Designing a nanobody against a DUF1330 domain-containing protein from Bradyrhizobium niftali

Target sequence: MAKKGYWVGHINVTSPERYKDYMAANAVPLKKYGARFLVRNGACEVHGDALQGRRHVVIEFESYAIAKACYDSPEYQAAAKIRDEASTSDFVMIEGHEE

Starting nanobody, numbered sequentially rather than by an antibody scheme: QVQLVESGGGLVQSGDSLRLSCTASGRISSLYDVGWYRQAPGKRRELVADIDSNGNTAYADSVKGRFTISRDNTKDTVYLQMNSLKPEDTAVYYCNAYGDLPFDEYWGKGTQVTVSS

Predicted starting complex, target first:
Amino acid sequence: MAKKGYWVGHINVTSPERYKDYMAANAVPLKKYGARFLVRNGACEVHGDALQGRRHVVIEFESYAIAKACYDSPEYQAAAKIRDEASTSDFVMIEGHEE
Amino acid sequence: QVQLVESGGGLVQSGDSLRLSCTASGRISSLYDVGWYRQAPGKRRELVADIDSNGNTAYADSVKGRFTISRDNTKDTVYLQMNSLKPEDTAVYYCNAYGDLPFDEYWGKGTQVTVSS
């Protein structure tokens, strides 16, 4: 089967109210590009110091190309400006494997 | 599909307490970023309190120290304990949550809270 594409994010939310605005805004491009949350800030156990207190997300797309198209879309880039007002994050876009 | 049902609203006097409940038709443990919003007449809907899957909470500045959000996954319910109520807290209170899909945002129909002086 085709390899999926993923967004993996580790977010430090600095403005909870504004972050909710980002979530409302990002729903549009995420829906358009067929995104599915595999992890949406679920319960977690953190080991080490770097990830303490962060919100963790894993989003699956049908391919890396689709994940990239979503990220580069005007709709997502508009939402990303809100995200940047509300949080700091480490983010990676990565291709999965079929196994 | 998930339905959120709020209860516990009513008319109270300044200084009183109320406890709102939001019960999910599905398992609340499968919903993320569950929270309470409120909307007073002529004003924008605003976040009141939010609780994530890890139990981390956030509150609007106007309610800090007076309101407490909690969740009970065994009852599929999120609670908002509202102490020291003020007339400014008068609003329709809405429960909100997200499911697995980005567009799976769910809202309750709201419950009225009225605080008289």

All structures and binding effects described here are computed predictions, not measurements.

What does p.Tyr98Gln do in the binder's CDR3, where the starting tyrosine rests against target Met23 and Arg40?

Result: The variant is less likely to bind, by the model, and cannot be placed reliably on the target. Glutamine probably lacks the broad surface that the ring offers these long side chains. The starting design remains the incumbent, the best design so far, on which each step builds.

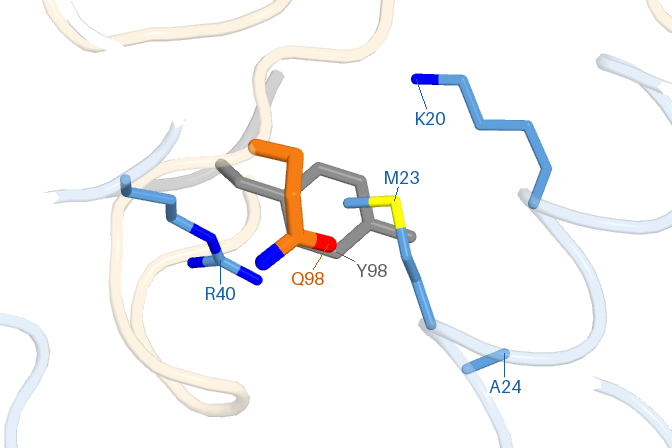
Binder p.Tyr98Gln laid onto the earlier pose beside target Lys20, Met23, Ala24 and Arg40, with the old side chain gray, the new one orange and target residues blue. Here and below, any dashes link polar atoms that lie close in one sampled model; the description keeps to bonds found in a majority of the models.

How does p.Tyr98Asp/p.Asp100Glu/p.Phe103Trp fare? In CDR3, Tyr98 meets target Met23 and Arg40, Asp100 grazes target Phe37, and Phe103 lies against target Lys31.

Result: The modelled interface is about as good as before, and the incumbent stays. Asp98 forms salt bridges with target Lys20 and Arg40, Glu100 skims target Phe37 and Arg40, and Trp103 covers target Ala27, Leu30 and Lys31. Binder Asp50 no longer nestles against target Lys20. Charge pairing and a wider ring may offset the lost tyrosine, but their effects cannot be separated.

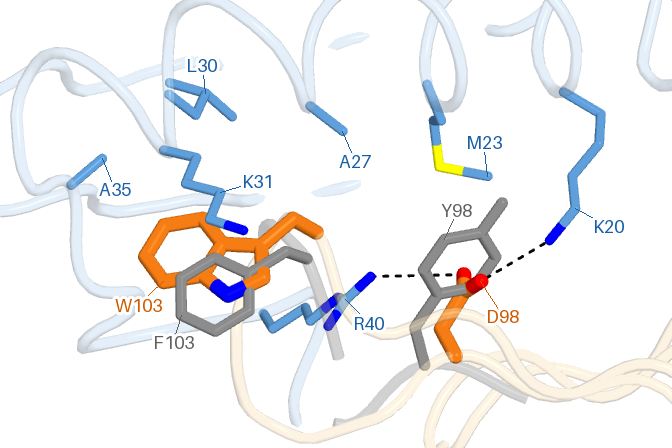
Binder p.Tyr98Asp/p.Phe103Trp near target Lys20, Met23, Ala27, Leu30, Lys31 and Arg40.

What happens with p.Leu101Tyr, at a CDR3 position that only brushes target Arg40?

Result: By the model, binding is about as likely as before, although the variant's placement is uncertain. The leucine seems to have had little to lose. The substitution is not kept.

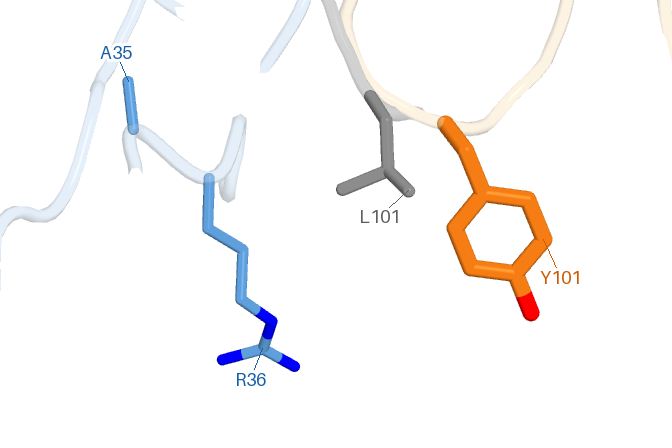
Binder p.Leu101Tyr beside target Ala35 and Arg36.

What comes of p.Asp33Asn/p.Tyr98Asn/p.Phe103Val? Asp33 in CDR1 makes a backbone hydrogen bond to target Lys20, contacts target Met23 and forms a salt bridge with target Arg55. Tyr98 and Phe103 hold their starting contacts with target Met23, Arg40 and Lys31.

Result: The modelled interface deteriorates, with no trustworthy pose, so the incumbent stands. A charge and both aromatic rings disappear together, and any of those losses could be responsible.

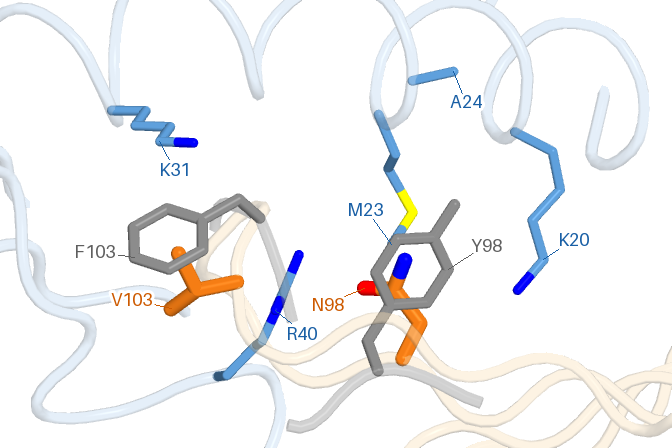
Binder p.Tyr98Asn/p.Phe103Val laid onto the earlier pose near target Lys20, Met23, Ala24, Lys31 and Arg40.

And p.Tyr32Trp/p.Asp33Trp/p.Asn54Ser? In CDR1, Tyr32 leans on target Arg40, while Asp33 engages target Lys20, Met23 and Arg55. Asn54 in CDR2 touches target Ala43 and hydrogen-bonds to the backbone of target Gly42 and Cys44.

Result: This combination is less likely to bind, by the model, and is set aside. No dependable pose emerges. Adjacent tryptophans may crowd the site, the salt bridging acid is gone, and serine may be too short to reach the target loop.

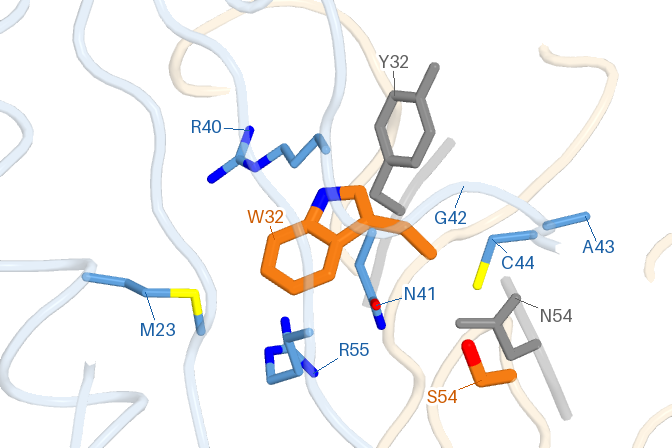
Binder p.Tyr32Trp/p.Asn54Ser near target Met23, Arg40, Asn41, Gly42, Ala43, Cys44 and Arg55.

What does p.Asp33Gln do alone, replacing the CDR1 acid that contacts target Lys20 and Met23 and pairs with target Arg55?

Result: The modelled interface deteriorates and the pose becomes unreliable, leaving the incumbent in place. Glutamine is longer than aspartate and neutral. Together with the asparagine and tryptophan variants, this suggests that a compact negative charge suits this basic part of the target.

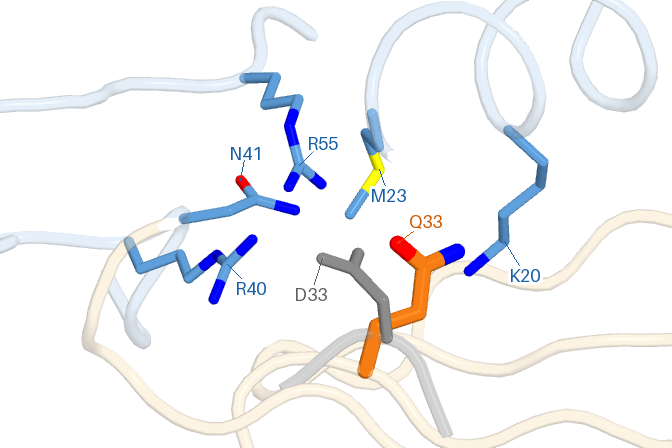
Binder p.Asp33Gln laid onto the earlier pose near target Lys20, Met23, Arg40, Asn41 and Arg55.

What follows from p.Tyr98Phe, which removes the hydroxyl from the CDR3 ring touching target Met23 and Arg40?

Result: The design is far more likely to bind, by the model, and becomes the incumbent. Phe98 settles against Lys20, Met23 and Ala24 on a target helix. Elsewhere, binder Arg44 gains a salt bridge to target Glu17, binder Asn96 a hydrogen bond to target Lys20, and binder Phe103 a contact with target Ala27. Without a hydroxyl to satisfy, the ring can probably sit more snugly on the helix's nonpolar surface and bring its neighbours into place.

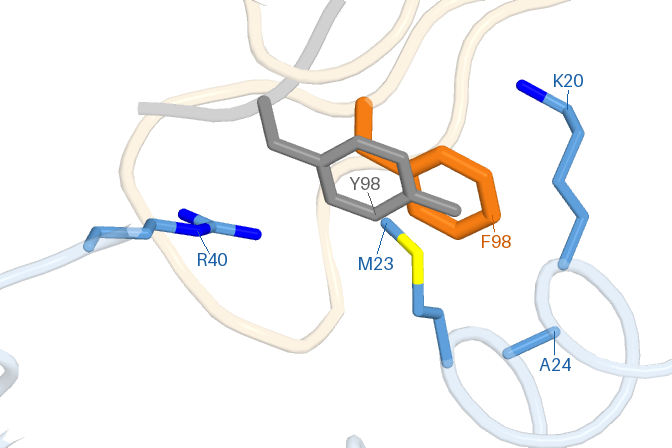
Binder p.Tyr98Phe beside target Lys20, Met23, Ala24 and Arg40.

How does the new incumbent respond to p.Asp52Thr, at a CDR2 residue that hydrogen-bonds to target Asn41?

Result: The modelled interface deteriorates sharply, no convincing pose is found, and Asp52 stays. Threonine can also form hydrogen bonds, but its branched, neutral side chain probably cannot reproduce the carboxylate's geometry against this loop.

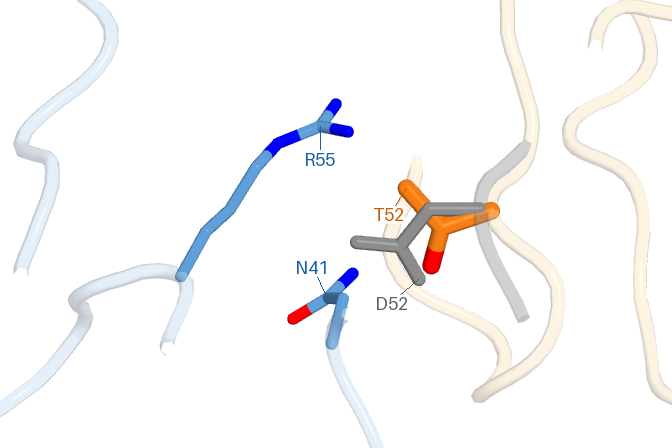
Binder p.Asp52Thr laid onto the earlier pose beside target Asn41 and Arg55.

What about p.Pro102Gln, where the CDR3 proline sits against target Leu30?

Result: Binding becomes far less likely, by the model, so the incumbent is unchanged. The pose shifts and Gln102 finds no lasting partner. Binder Asp100 gains a salt bridge to target Arg40, but binder Tyr32 leaves that arginine, and binder Asp33 loses its contacts with target Lys20 and Met23. With these neighbours, proline's rigidity may help hold the loop in position.

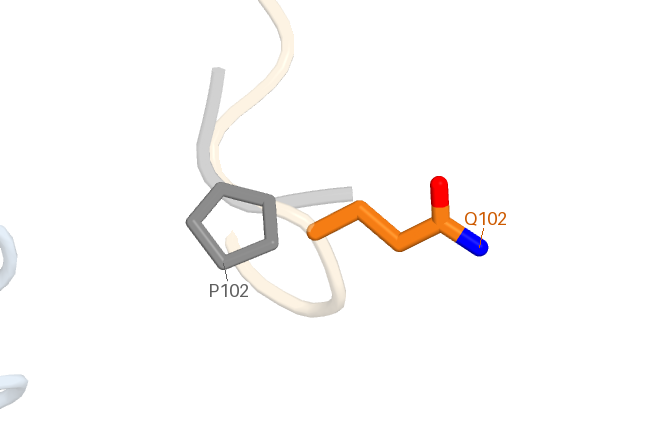
Binder p.Pro102Gln, with the old binder laid onto the new pose and no target residue close enough to draw.

What is the effect of p.Tyr32Thr, shrinking the CDR1 side chain that leans on target Arg40?

Result: The modelled interface holds about level, and the substitution is not adopted. Thr32 still touches target Arg40, so a ring seems unnecessary here. Binder Asp33 trades its salt bridge from target Arg55 to Arg40 and loses its backbone bond to target Lys20. In CDR2, Asn54 and Asn56 gain hydrogen bonds to the backbone of target Arg40 and Asn41, respectively, while Ser53 loses its bond to the latter. These exchanges appear to balance.

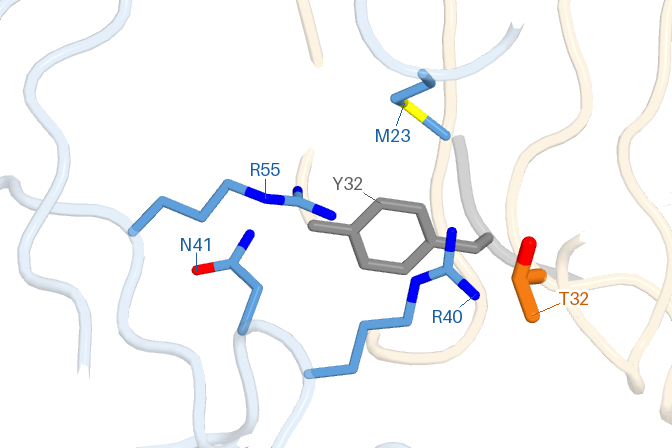
Binder p.Tyr32Thr near target Met23, Arg40, Asn41 and Arg55.

How does p.Tyr32Val/p.Asn56Arg/p.Pro102Gln fare? Binder Tyr32 touches target Arg40, Asn56 in CDR2 has no persistent target contact, and Pro102 meets target Leu30.

Result: The modelled interface improves, and all three substitutions enter the incumbent. Val32 keeps the contact with target Arg40. Arg56 hydrogen-bonds to target Asn41 and the backbone of target Arg54, and lies against target Gly53. Gln102 now makes a backbone hydrogen bond to target Arg40. Arginine's reach plausibly adds an anchor, and the new surroundings may accommodate the glutamine that fared badly alone, but this step cannot divide the credit.

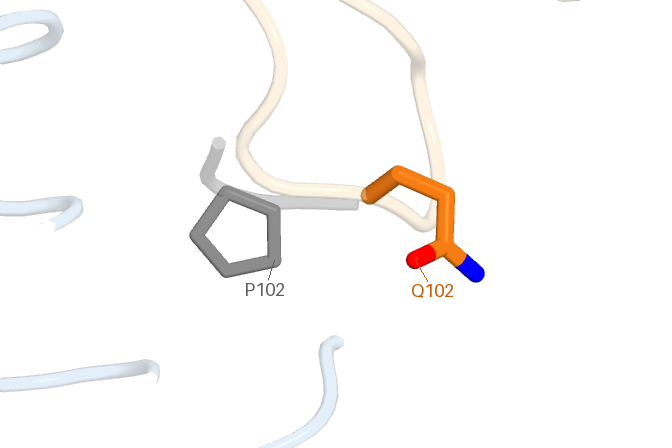
Binder p.Pro102Gln, with the old binder laid onto the new pose and no target residue near enough to be shown.

What does p.Phe98Val do at the CDR3 position resting on target Lys20, Met23 and Ala24?

Result: By the model, the variant is much less likely to bind, and it has no reliable pose. Valine is nonpolar but probably too short to cover this stretch of helix, so hydrophobicity alone seems insufficient. Phe98 is retained.

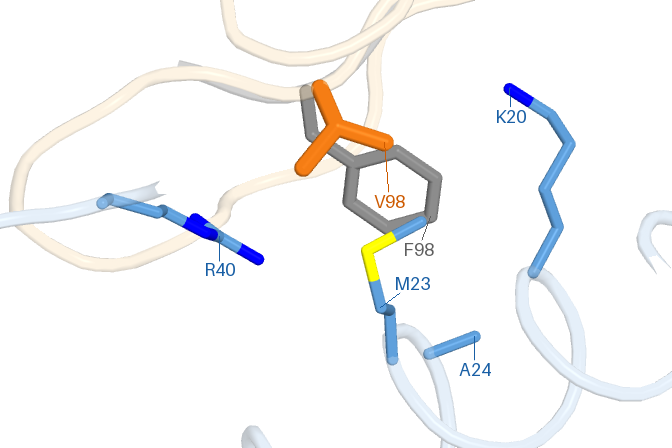
Binder p.Phe98Val laid onto the earlier pose near target Lys20, Met23, Ala24 and Arg40.

What happens with p.Phe103Val, where the incumbent's CDR3 ring spans target Ala27, Leu30, Lys31, Ala35 and Phe37?

Result: The modelled interface deteriorates, and Phe103 stays. Valine loses target Ala35 while keeping the other contacts. It probably fills this largely nonpolar patch less fully, which fits the earlier tolerance of tryptophan in a combination.

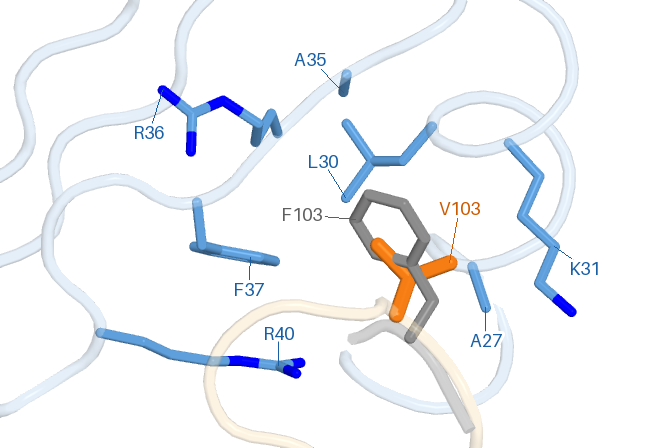
Binder p.Phe103Val near target Ala27, Leu30, Lys31, Ala35, Arg36, Phe37 and Arg40.

And p.Phe98Gly, which removes the CDR3 side chain lying on target Lys20, Met23 and Ala24?

Result: A steep deterioration of the modelled interface leaves the incumbent standing. Gly98 holds no steady contact. Binder Asp33 lets go of target Lys20 and Met23, and framework Leu47 leaves target Lys20. Binder Asp33 instead bonds to target Asn41, and binder Ser53 touches target Gly42 and Ala43. The ring apparently helps seat the surrounding binder residues on the helix.

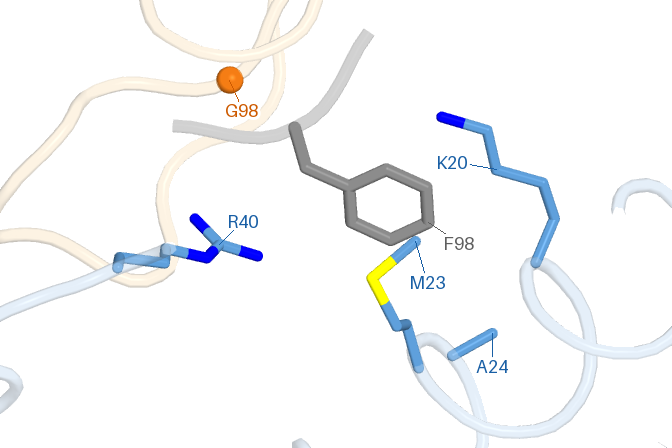
Binder p.Phe98Gly beside target Lys20, Met23, Ala24 and Arg40.

What comes of p.Gln102Pro, restoring the starting CDR3 residue where glutamine makes a backbone hydrogen bond to target Arg40?

Result: The design is less likely to bind, by the model, so Gln102 is kept. Proline touches target Phe37, but the bond to target Arg40 disappears, as does the backbone bond from binder Asp33 to target Lys20. Proline lacks an amide hydrogen and restricts the backbone, and either could matter. Glutamine is thus favored alongside binder Val32 and Arg56, though disfavored without that pair.

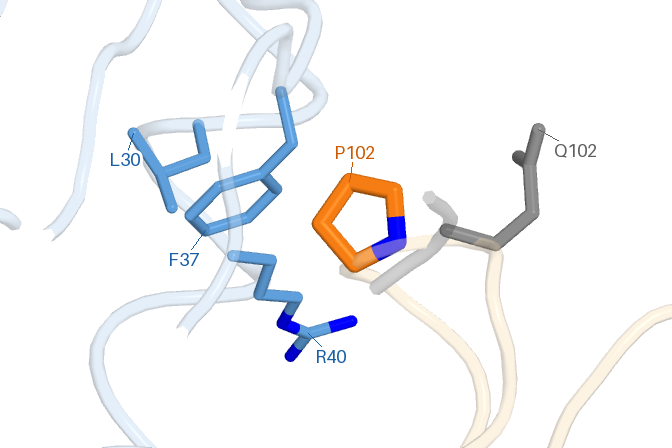
Binder p.Gln102Pro near target Leu30, Phe37 and Arg40.

How does p.Leu101Gly fare, at a CDR3 position that now just grazes target Phe37?

Result: The model finds little change in the likelihood of binding, and the incumbent stays. Glycine also skims target Phe37. In CDR2, Ser53 gains contact with target Gly42, while Asn54 exchanges its bonds to target Asn41 for contact with target Ala43 and a bond to the backbone of target Cys44. As with tyrosine, the side chain at binder position 101 seems to matter little.

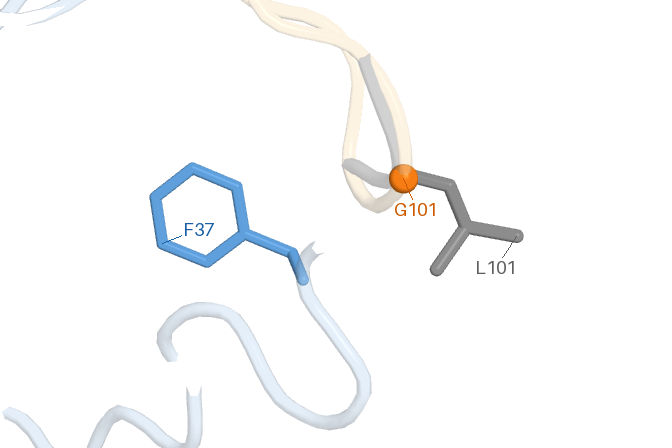
Binder p.Leu101Gly beside target Phe37.

What does p.Asp50Trp do in CDR2, where the aspartate forms a salt bridge with target Lys20?

Result: The modelled interface deteriorates greatly, and Asp50 is retained. Tryptophan lies against target Pro16 and Lys20 but cannot pair with the lysine's charge. Binder Phe98 loses target Ala24, and binder Asn54 swaps a bond to the backbone of target Asn41 for one to Cys44. The added bulk may also pry the binder away from the helix.

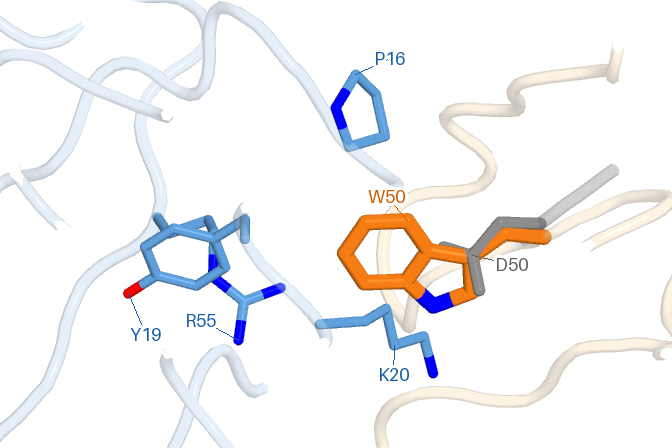
Binder p.Asp50Trp near target Pro16, Tyr19, Lys20 and Arg55.

The best design overall carries p.Tyr32Val/p.Asn56Arg/p.Tyr98Phe/p.Pro102Gln. It is far more likely to bind than the starting nanobody, by the model, and its interface is predicted with confidence.

Final sequence: QVQLVESGGGLVQSGDSLRLSCTASGRISSLVDVGWYRQAPGKRRELVADIDSNGRTAYADSVKGRFTISRDNTKDTVYLQMNSLKPEDTAVYYCNAFGDLQFDEYWGKGTQVTVSS

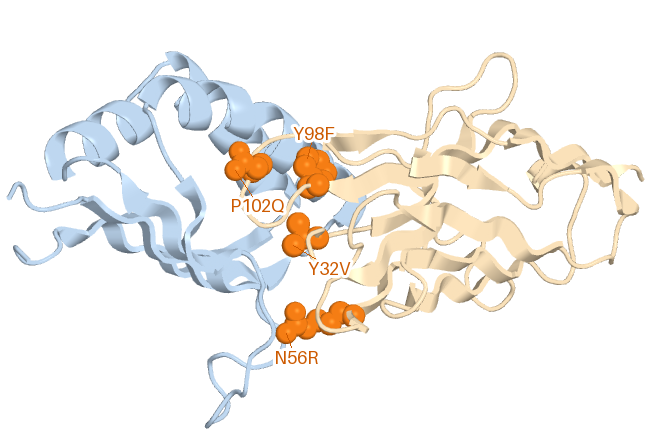
The whole final complex, with the target pale blue, the binder pale orange and side chains that differ from the start as orange spheres.

What, then, does this target want from a binder? The predictions favor phenylalanine at binder position 98, against target Lys20, Met23 and Ala24, and a large aromatic side chain at 103, over target Ala27, Leu30, Lys31, Ala35 and Phe37. They favor aspartates at binder positions 33, 50 and 52, facing target Arg55, Lys20 and Asn41, respectively. Binder Val32, Arg56 and Gln102 are favored as a set, engaging target Arg40, Asn41 and the loop at Gly53 and Arg54. Supporting salt bridges, not tested by substitution, join binder Arg44 to target Glu17 and binder Asp104 to target Lys31.

Binder position 101 appears permissive, and 32 accepts a smaller side chain. The predictions argue against replacing the key aspartates with neutral or bulky residues, shrinking either CDR3 phenylalanine, putting a hydroxyl back on the ring at 98, or introducing Gln102 without its accompanying substitutions.